Student: The target is a DUF1344 domain-containing protein from Rhizobium.

Target sequence: MITAAMLVLAPISAASAAQTSGTITAISKNADTITLSDGKTYSLPEGIEDTKLRVGDKVKLTYADKGGKAVISHVIPQK

Starting antibody Fv, with heavy (HC) and light (LC) chains each numbered sequentially: VH: QVQLVETGGGLVQPGGSLRLSCEASEITISKHEMTWVRQAPGKGLEWVSLITRDGTTYLSDSLKGRFTVSRDNSKNTMNLEMNSLRAGDTAVYYCARNSFLGPGLIDVWGQGTTVTVSS VL: AIQLTQSPSSLSASVGDRVTITCQATHDIETALNWYQQKPGKAPKLLIYDADTLHTGVPSRFSGSGFGTTFTFTISSLQPEDIATYFCHQSLEPPTIFGPGTKVEIK

Predicted complex (target, then binder):
Amino acid sequence: MITAAMLVLAPISAASAAQTSGTITAISKNADTITLSDGKTYSLPEGIEDTKLRVGDKVKLTYADKGGKAVISHVIPQK
Amino acid sequence: QVQLVETGGGLVQPGGSLRLSCEASEITISKHEMTWVRQAPGKGLEWVSLITRDGTTYLSDSLKGRFTVSRDNSKNTMNLEMNSLRAGDTAVYYCARNSFLGPGLIDVWGQGTTVTVSS
Amino acid sequence: AIQLTQSPSSLSASVGDRVTITCQATHDIETALNWYQQKPGKAPKLLIYDADTLHTGVPSRFSGSGFGTTFTFTISSLQPEDIATYFCHQSLEPPTIFGPGTKVEIK
């Protein structure tokens, strides 16, 4: 009898948020999104209109996956 | 102009309970991360708790089990339930809004409400 | 847990003087170091975040620098309205921690 050993890799999660860095290549105010130089699109939280983000800004994003979207919690300007 | 107003402070005996409320104007509290910070008389600032936009709560390790942070979106308020109060909990308690520009970064503060724990 | 120290604990300076405050972290926090001003009887106010970035509306006489474990806050020309206690603050990870503060006075 050959029993297939299922290696169950439980995710070891220290936090619900992930980080990424990049240059902003597009901002969609209609969709509330930022696209970074990695080609990925991240959803902006409501209320970010008080922050002057521009295409070409270098940023570090903190985000979490929610409902299939990468939702930004913080945008940290880079030097 | 964004304003945060704390209420519910006062004098309480050791072992007692208080409920602090923070009401926000000109912002919707549930769209922001919100923080409680306290300051004992003549002392520095001590982080107490955080509630995220999705409602996840974090408390300082030393306060877990005694304090609870919550949000009431219908009233646009954040609350701090404080139980089993001790002399060391005497402080001004500030309601604060976290900036989206950094985790734990605070850009708006209330004027604070004073909690005094004394027999 | 990450802890912060500040030096000096207090200082007196004349109007127009350059004032420098140092913050030390027990762990590498990269640039996740912020500075707050608290005037007597008032709530704190954010001055500088991410080590060296001025918050909107903060006068340019305030500046910050540093990386890793050692950070510096400078007032290039002290003004009478700058009488306050200044706190550093780490925001790399919870629990976010404030430094003990530096009281700045005018002599």

Tutor: All structures and binding effects here are predictions, not measurements, and may be mistaken.

Student: What happens in the first trial, HC D54T with HC L101S?

Tutor: The pair is predicted to bind worse. It removes a charge from CDR-H2 and a hydrophobic side chain from CDR-H3. Neither this variant nor the start has a reliable placement on the target, so contacts cannot explain the loss.

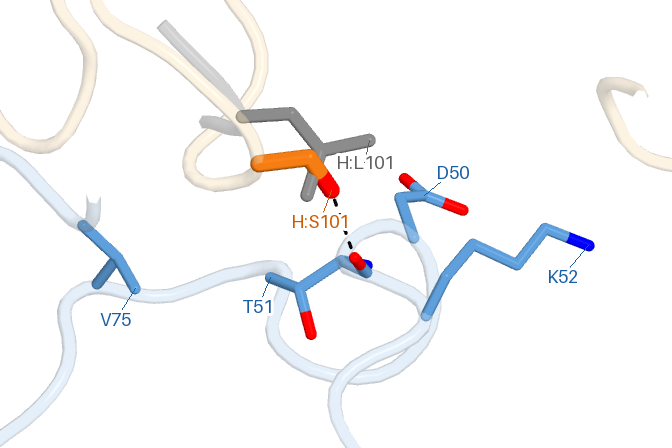
HC L101S near target D50, T51, K52 and V75, with the old side chain gray, the new one orange and the target's residues blue. The close-ups each come from a single predicted structure, whose polar contacts are dashed; the text goes by what most predictions agree on, which may be fewer bonds.

Student: What about HC G102I?

Tutor: Computed binding goes down, and the placement stays uncertain. Glycine allows backbone shapes that branched isoleucine resists, so CDR-H3 may need flexibility or space here.

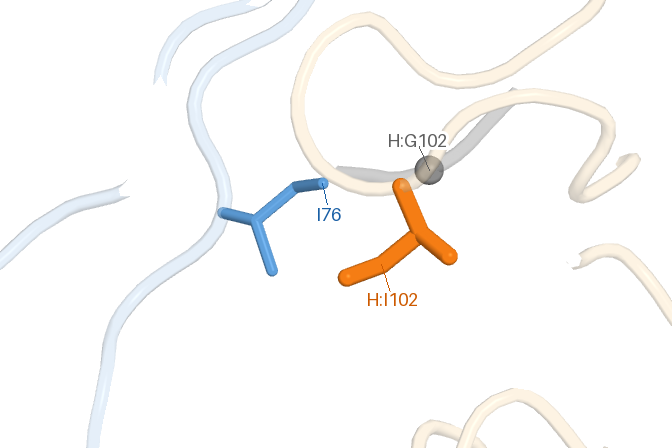
HC G102I near target I76, with the old binder overlaid on the new pose.

Student: And HC F100L, in the same loop?

Tutor: Predicted binding is about the same, although a defined pose appears. The leucine rests against target I48, H74 and V75, and its backbone hydrogen-bonds to that of V75. An aliphatic side chain plausibly suits this largely hydrophobic patch, but with no gain the start remains the incumbent.

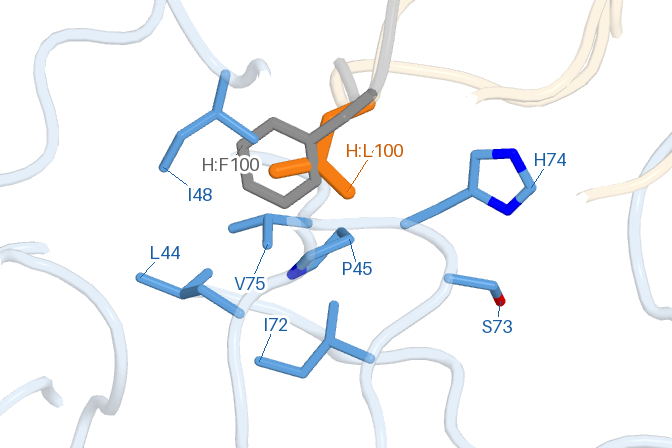
HC F100L among target P45, I48, I72, H74 and V75, with the old binder overlaid on the new pose.

Student: Suppose HC F100W comes with LC D52E?

Tutor: That gives a predicted loss. The CDR-H3 ring grows and a CDR-L2 acid lengthens, but without a dependable pose I cannot say which matters.

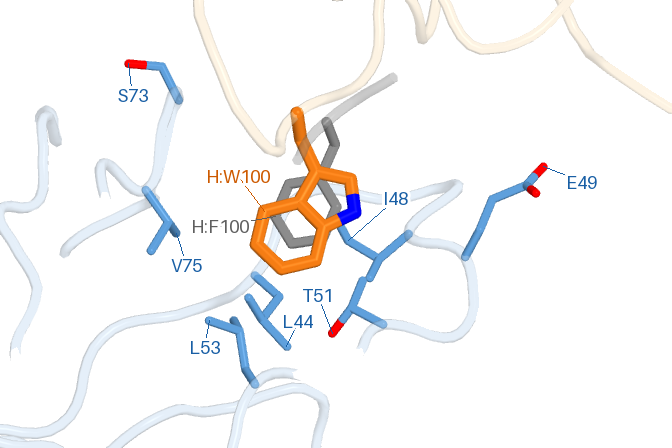
HC F100W near target L44, I48, E49 and V75, with the old binder overlaid on the new pose.

Student: How does HC G102W fare?

Tutor: It is predicted to bind worse, with its contacts unresolved. Both isoleucine and tryptophan lose on their own here, which suggests that this position tolerates bulk poorly.

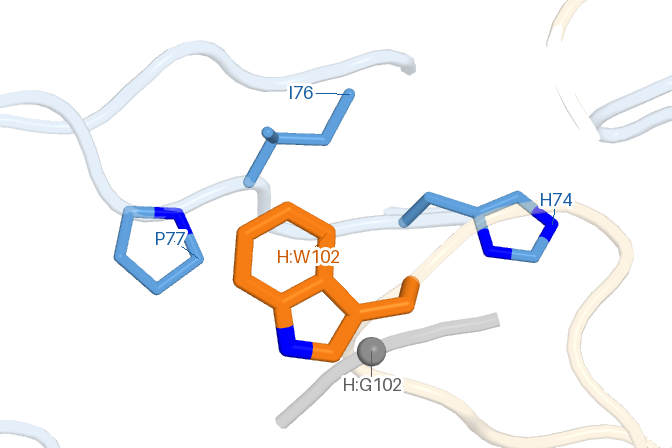
HC G102W near target H74, I76 and P77.

Student: What do HC K31A and LC Y49E do together?

Tutor: Computed binding is essentially unchanged. CDR-H1 loses a positive charge and a framework aromatic becomes an acid, yet the placement remains unclear. The incumbent stays.

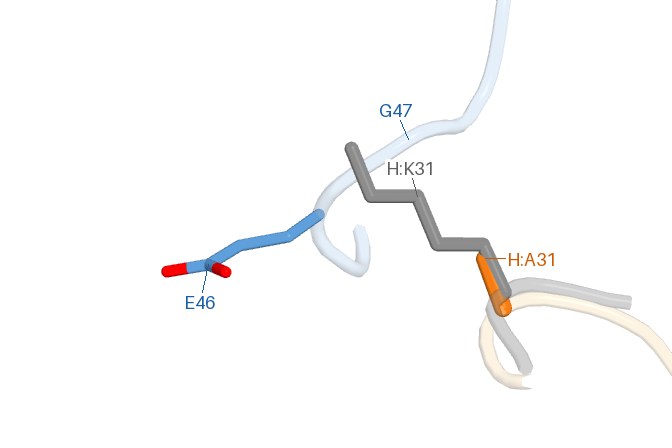
HC K31A near target E46 and G47, with the old binder overlaid on the new pose.

Student: And HC F100S with HC G102Y?

Tutor: Computed binding goes down. The pair moves an aromatic ring two places along CDR-H3, and no reliable contacts emerge. That fits a dislike of bulk at HC 102, though the serine could also be responsible.

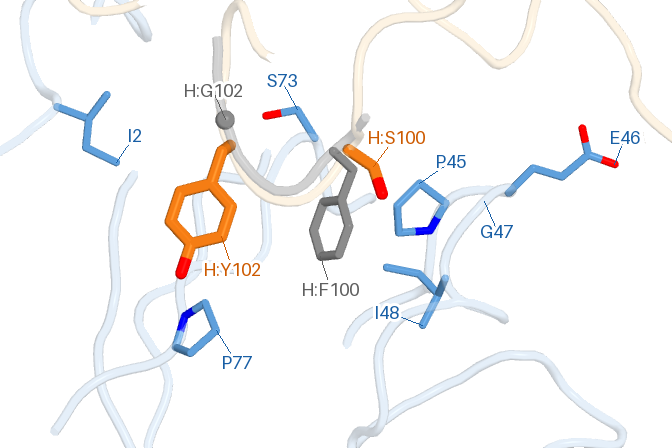
HC F100S and HC G102Y near target P45, E46, I48, S73 and P77, with the old binder overlaid on the new pose.

Student: What follows from HC S99N with LC Y49M?

Tutor: A predicted loss. A polar CDR-H3 residue grows and the framework tyrosine becomes a flexible, nonpolar chain. The pose is too uncertain to supply a reason.

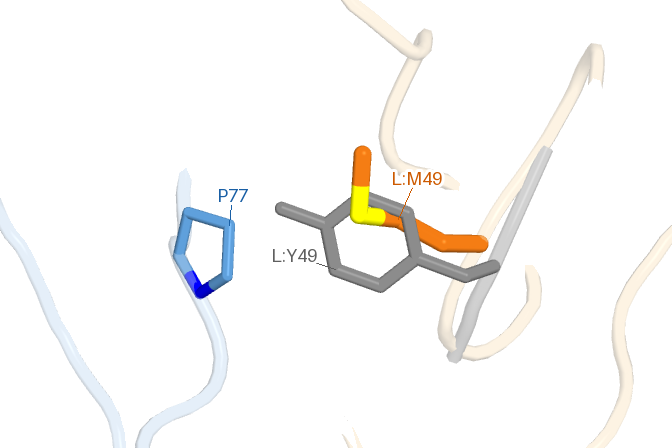
LC Y49M near target P77, with the old binder overlaid on the new pose.

Student: How about HC E33N with HC L101S?

Tutor: This variant is predicted to bind worse, with no settled pose. Serine at HC 101 now appears in two losing pairs, hinting that the leucine is useful, but removing the CDR-H1 charge may matter too.

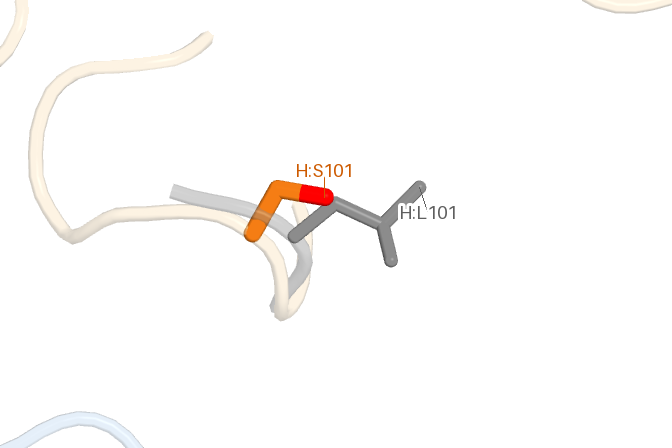
HC L101S, with the old binder overlaid on the new pose and no target residue close enough to draw.

Student: What about HC L101P with LC T53I?

Tutor: Computed binding goes down. Proline constrains CDR-H3 and removes a backbone hydrogen-bond donor, while isoleucine takes a hydroxyl from CDR-L2. Either could hurt, and there are no trustworthy contacts to decide between them.

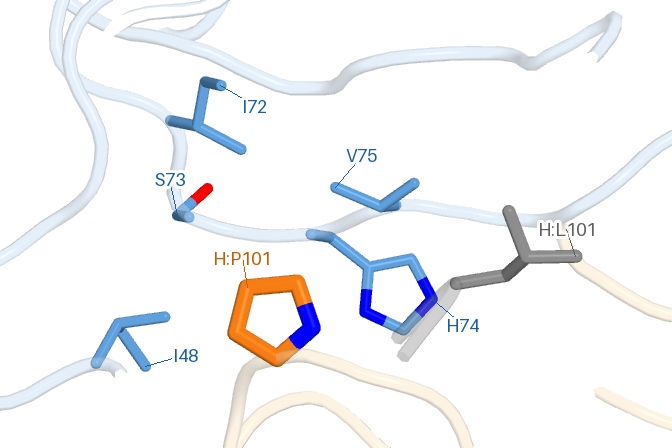
HC L101P near target I48, I72, S73, H74 and V75, with the old binder overlaid on the new pose.

Student: And HC F100I with LC P94N?

Tutor: The pair brings a predicted gain and becomes the incumbent. Where the start has no clear placement, HC I100 now nestles against target P45, I72 and H74, pairing its backbone with V75 through a hydrogen bond. Isoleucine favors extended backbones, which may suit binding along this target strand. LC N94, in CDR-L3, makes no lasting contact, but it could reshape its loop, so the credit stays with the pair.

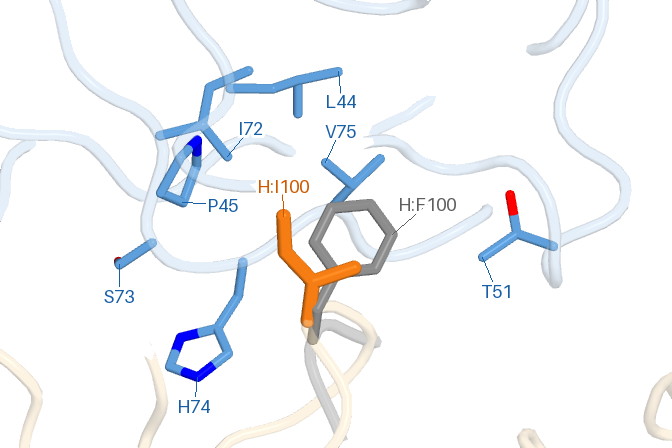
HC F100I among target L44, P45, I72, H74 and V75.

Student: What happens with HC D54S and HC I100L?

Tutor: There is a large predicted loss. The defined pose disappears, and with it the HC I100 packing and backbone bond. HC D54 has no stable target contact in the incumbent, so I suspect the change in side-chain branching. Still, leucine does dock in the earlier HC F100L trial, and the serine may contribute.

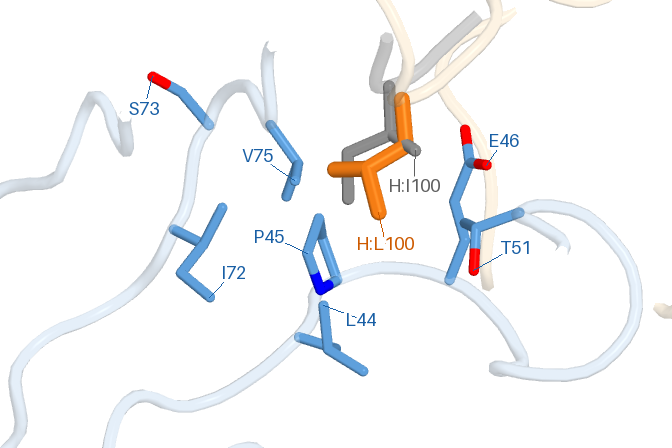
HC I100L near target L44, P45, I72, S73 and V75.

Student: And HC D54N with LC T31L?

Tutor: They are predicted to bind worse, and the pose becomes unreliable. Neither original residue touches the target consistently, so direct contacts do not explain it. Every trial replacing HC D54 so far loses, though always alongside another replacement.

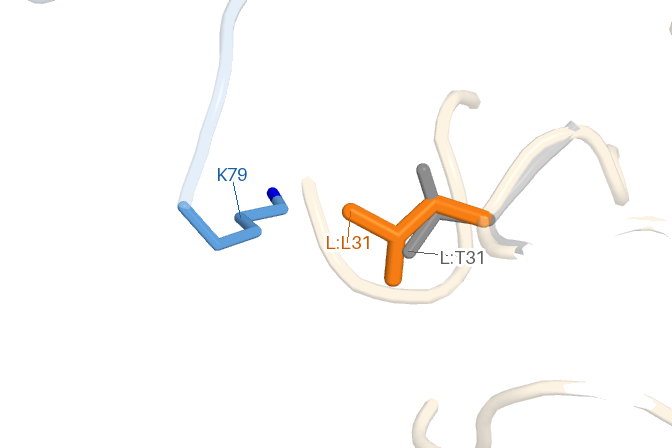
LC T31L near target K79, with the variant overlaid on the incumbent's pose.

Student: What do HC K31H and LC A32Y do?

Tutor: They give a large predicted gain, making a new incumbent. In CDR-H1, lysine only grazes target P45 and E46, whereas histidine lies against E46 and G47; a flat ring may fit this loop better. In CDR-L1, alanine has no regular contact, whereas tyrosine reaches far enough to hydrogen-bond to target K60 and lean on I76.

The pose also shifts: HC P103 meets target I76, and HC R97 loses a salt bridge with target D50. Neither replacement is tested alone, so their shares are unknown.

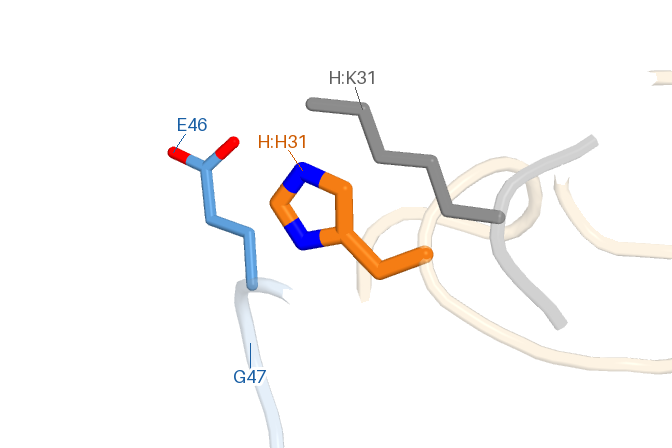
HC K31H beside target E46 and G47.

Student: What about LC T53N?

Tutor: Computed binding goes up, and this replacement is kept. Threonine only brushes target K79, while asparagine hydrogen-bonds to the backbone of target P77, probably helped by its amide's longer reach.

Other contacts rearrange. HC L101 settles on target V75, LC Y49 meets P77, and LC D52 gains a backbone hydrogen bond with K79. Meanwhile HC I100 leaves target H74, and HC P103 and LC Y32 leave I76. The gain may therefore reflect more than one new bond.

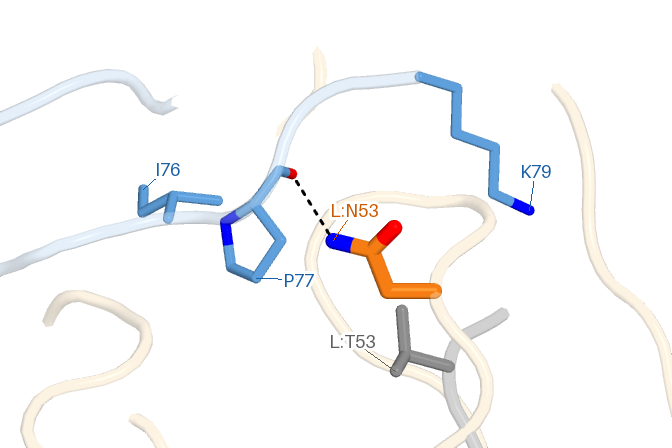
LC T53N near target I76, P77 and K79.

Student: Which design comes out best overall?

Tutor: This incumbent, carrying HC K31H, HC F100I, LC A32Y, LC T53N and LC P94N. It is predicted to bind far better than the start, with a confidently modelled interface.

Final sequence: VH: QVQLVETGGGLVQPGGSLRLSCEASEITISHHEMTWVRQAPGKGLEWVSLITRDGTTYLSDSLKGRFTVSRDNSKNTMNLEMNSLRAGDTAVYYCARNSILGPGLIDVWGQGTTVTVSS VL: AIQLTQSPSSLSASVGDRVTITCQATHDIETYLNWYQQKPGKAPKLLIYDADNLHTGVPSRFSGSGFGTTFTFTISSLQPEDIATYFCHQSLENPTIFGPGTKVEIK

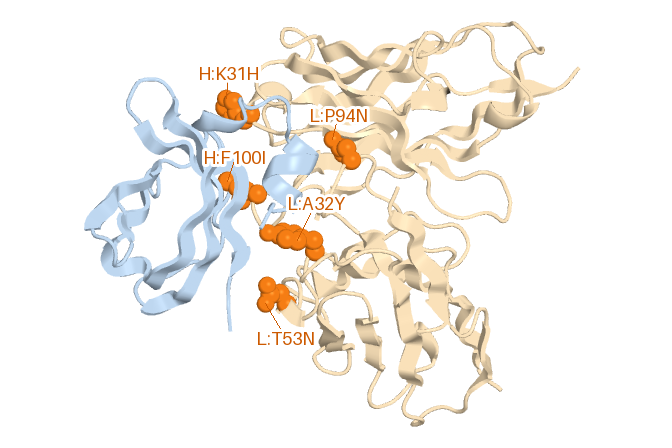
The final complex, with the target pale blue, the binder pale orange and side chains that differ from the start as orange spheres.

Student: So what does this target want from a binder?

Tutor: The predictions favor a hydrophobic CDR-H3 along the target strand around V75. HC I100 is central, fitting against target P45, I48, I72 and V75 while bonding backbone to backbone with V75. HC L101 and HC P103 cover target V75 and H74.

At the target's P45 to E49 loop, they favor a ring at HC H31 against E46 and G47, with HC R53 resting on P45 and positive HC R97 forming a salt bridge with E49.

On the light chain, they favor polar groups with enough reach: LC Y32 to target K60, and LC N53 to the target P77 backbone. LC Y49, LC D50 and LC D52 lie against target P77, I76 and K79, respectively.

They argue against bulk at HC G102. More tentatively, since the evidence comes from paired replacements, avoid tryptophan or serine at HC 100, trading its isoleucine for leucine, serine or proline at HC 101, and replacing HC D54.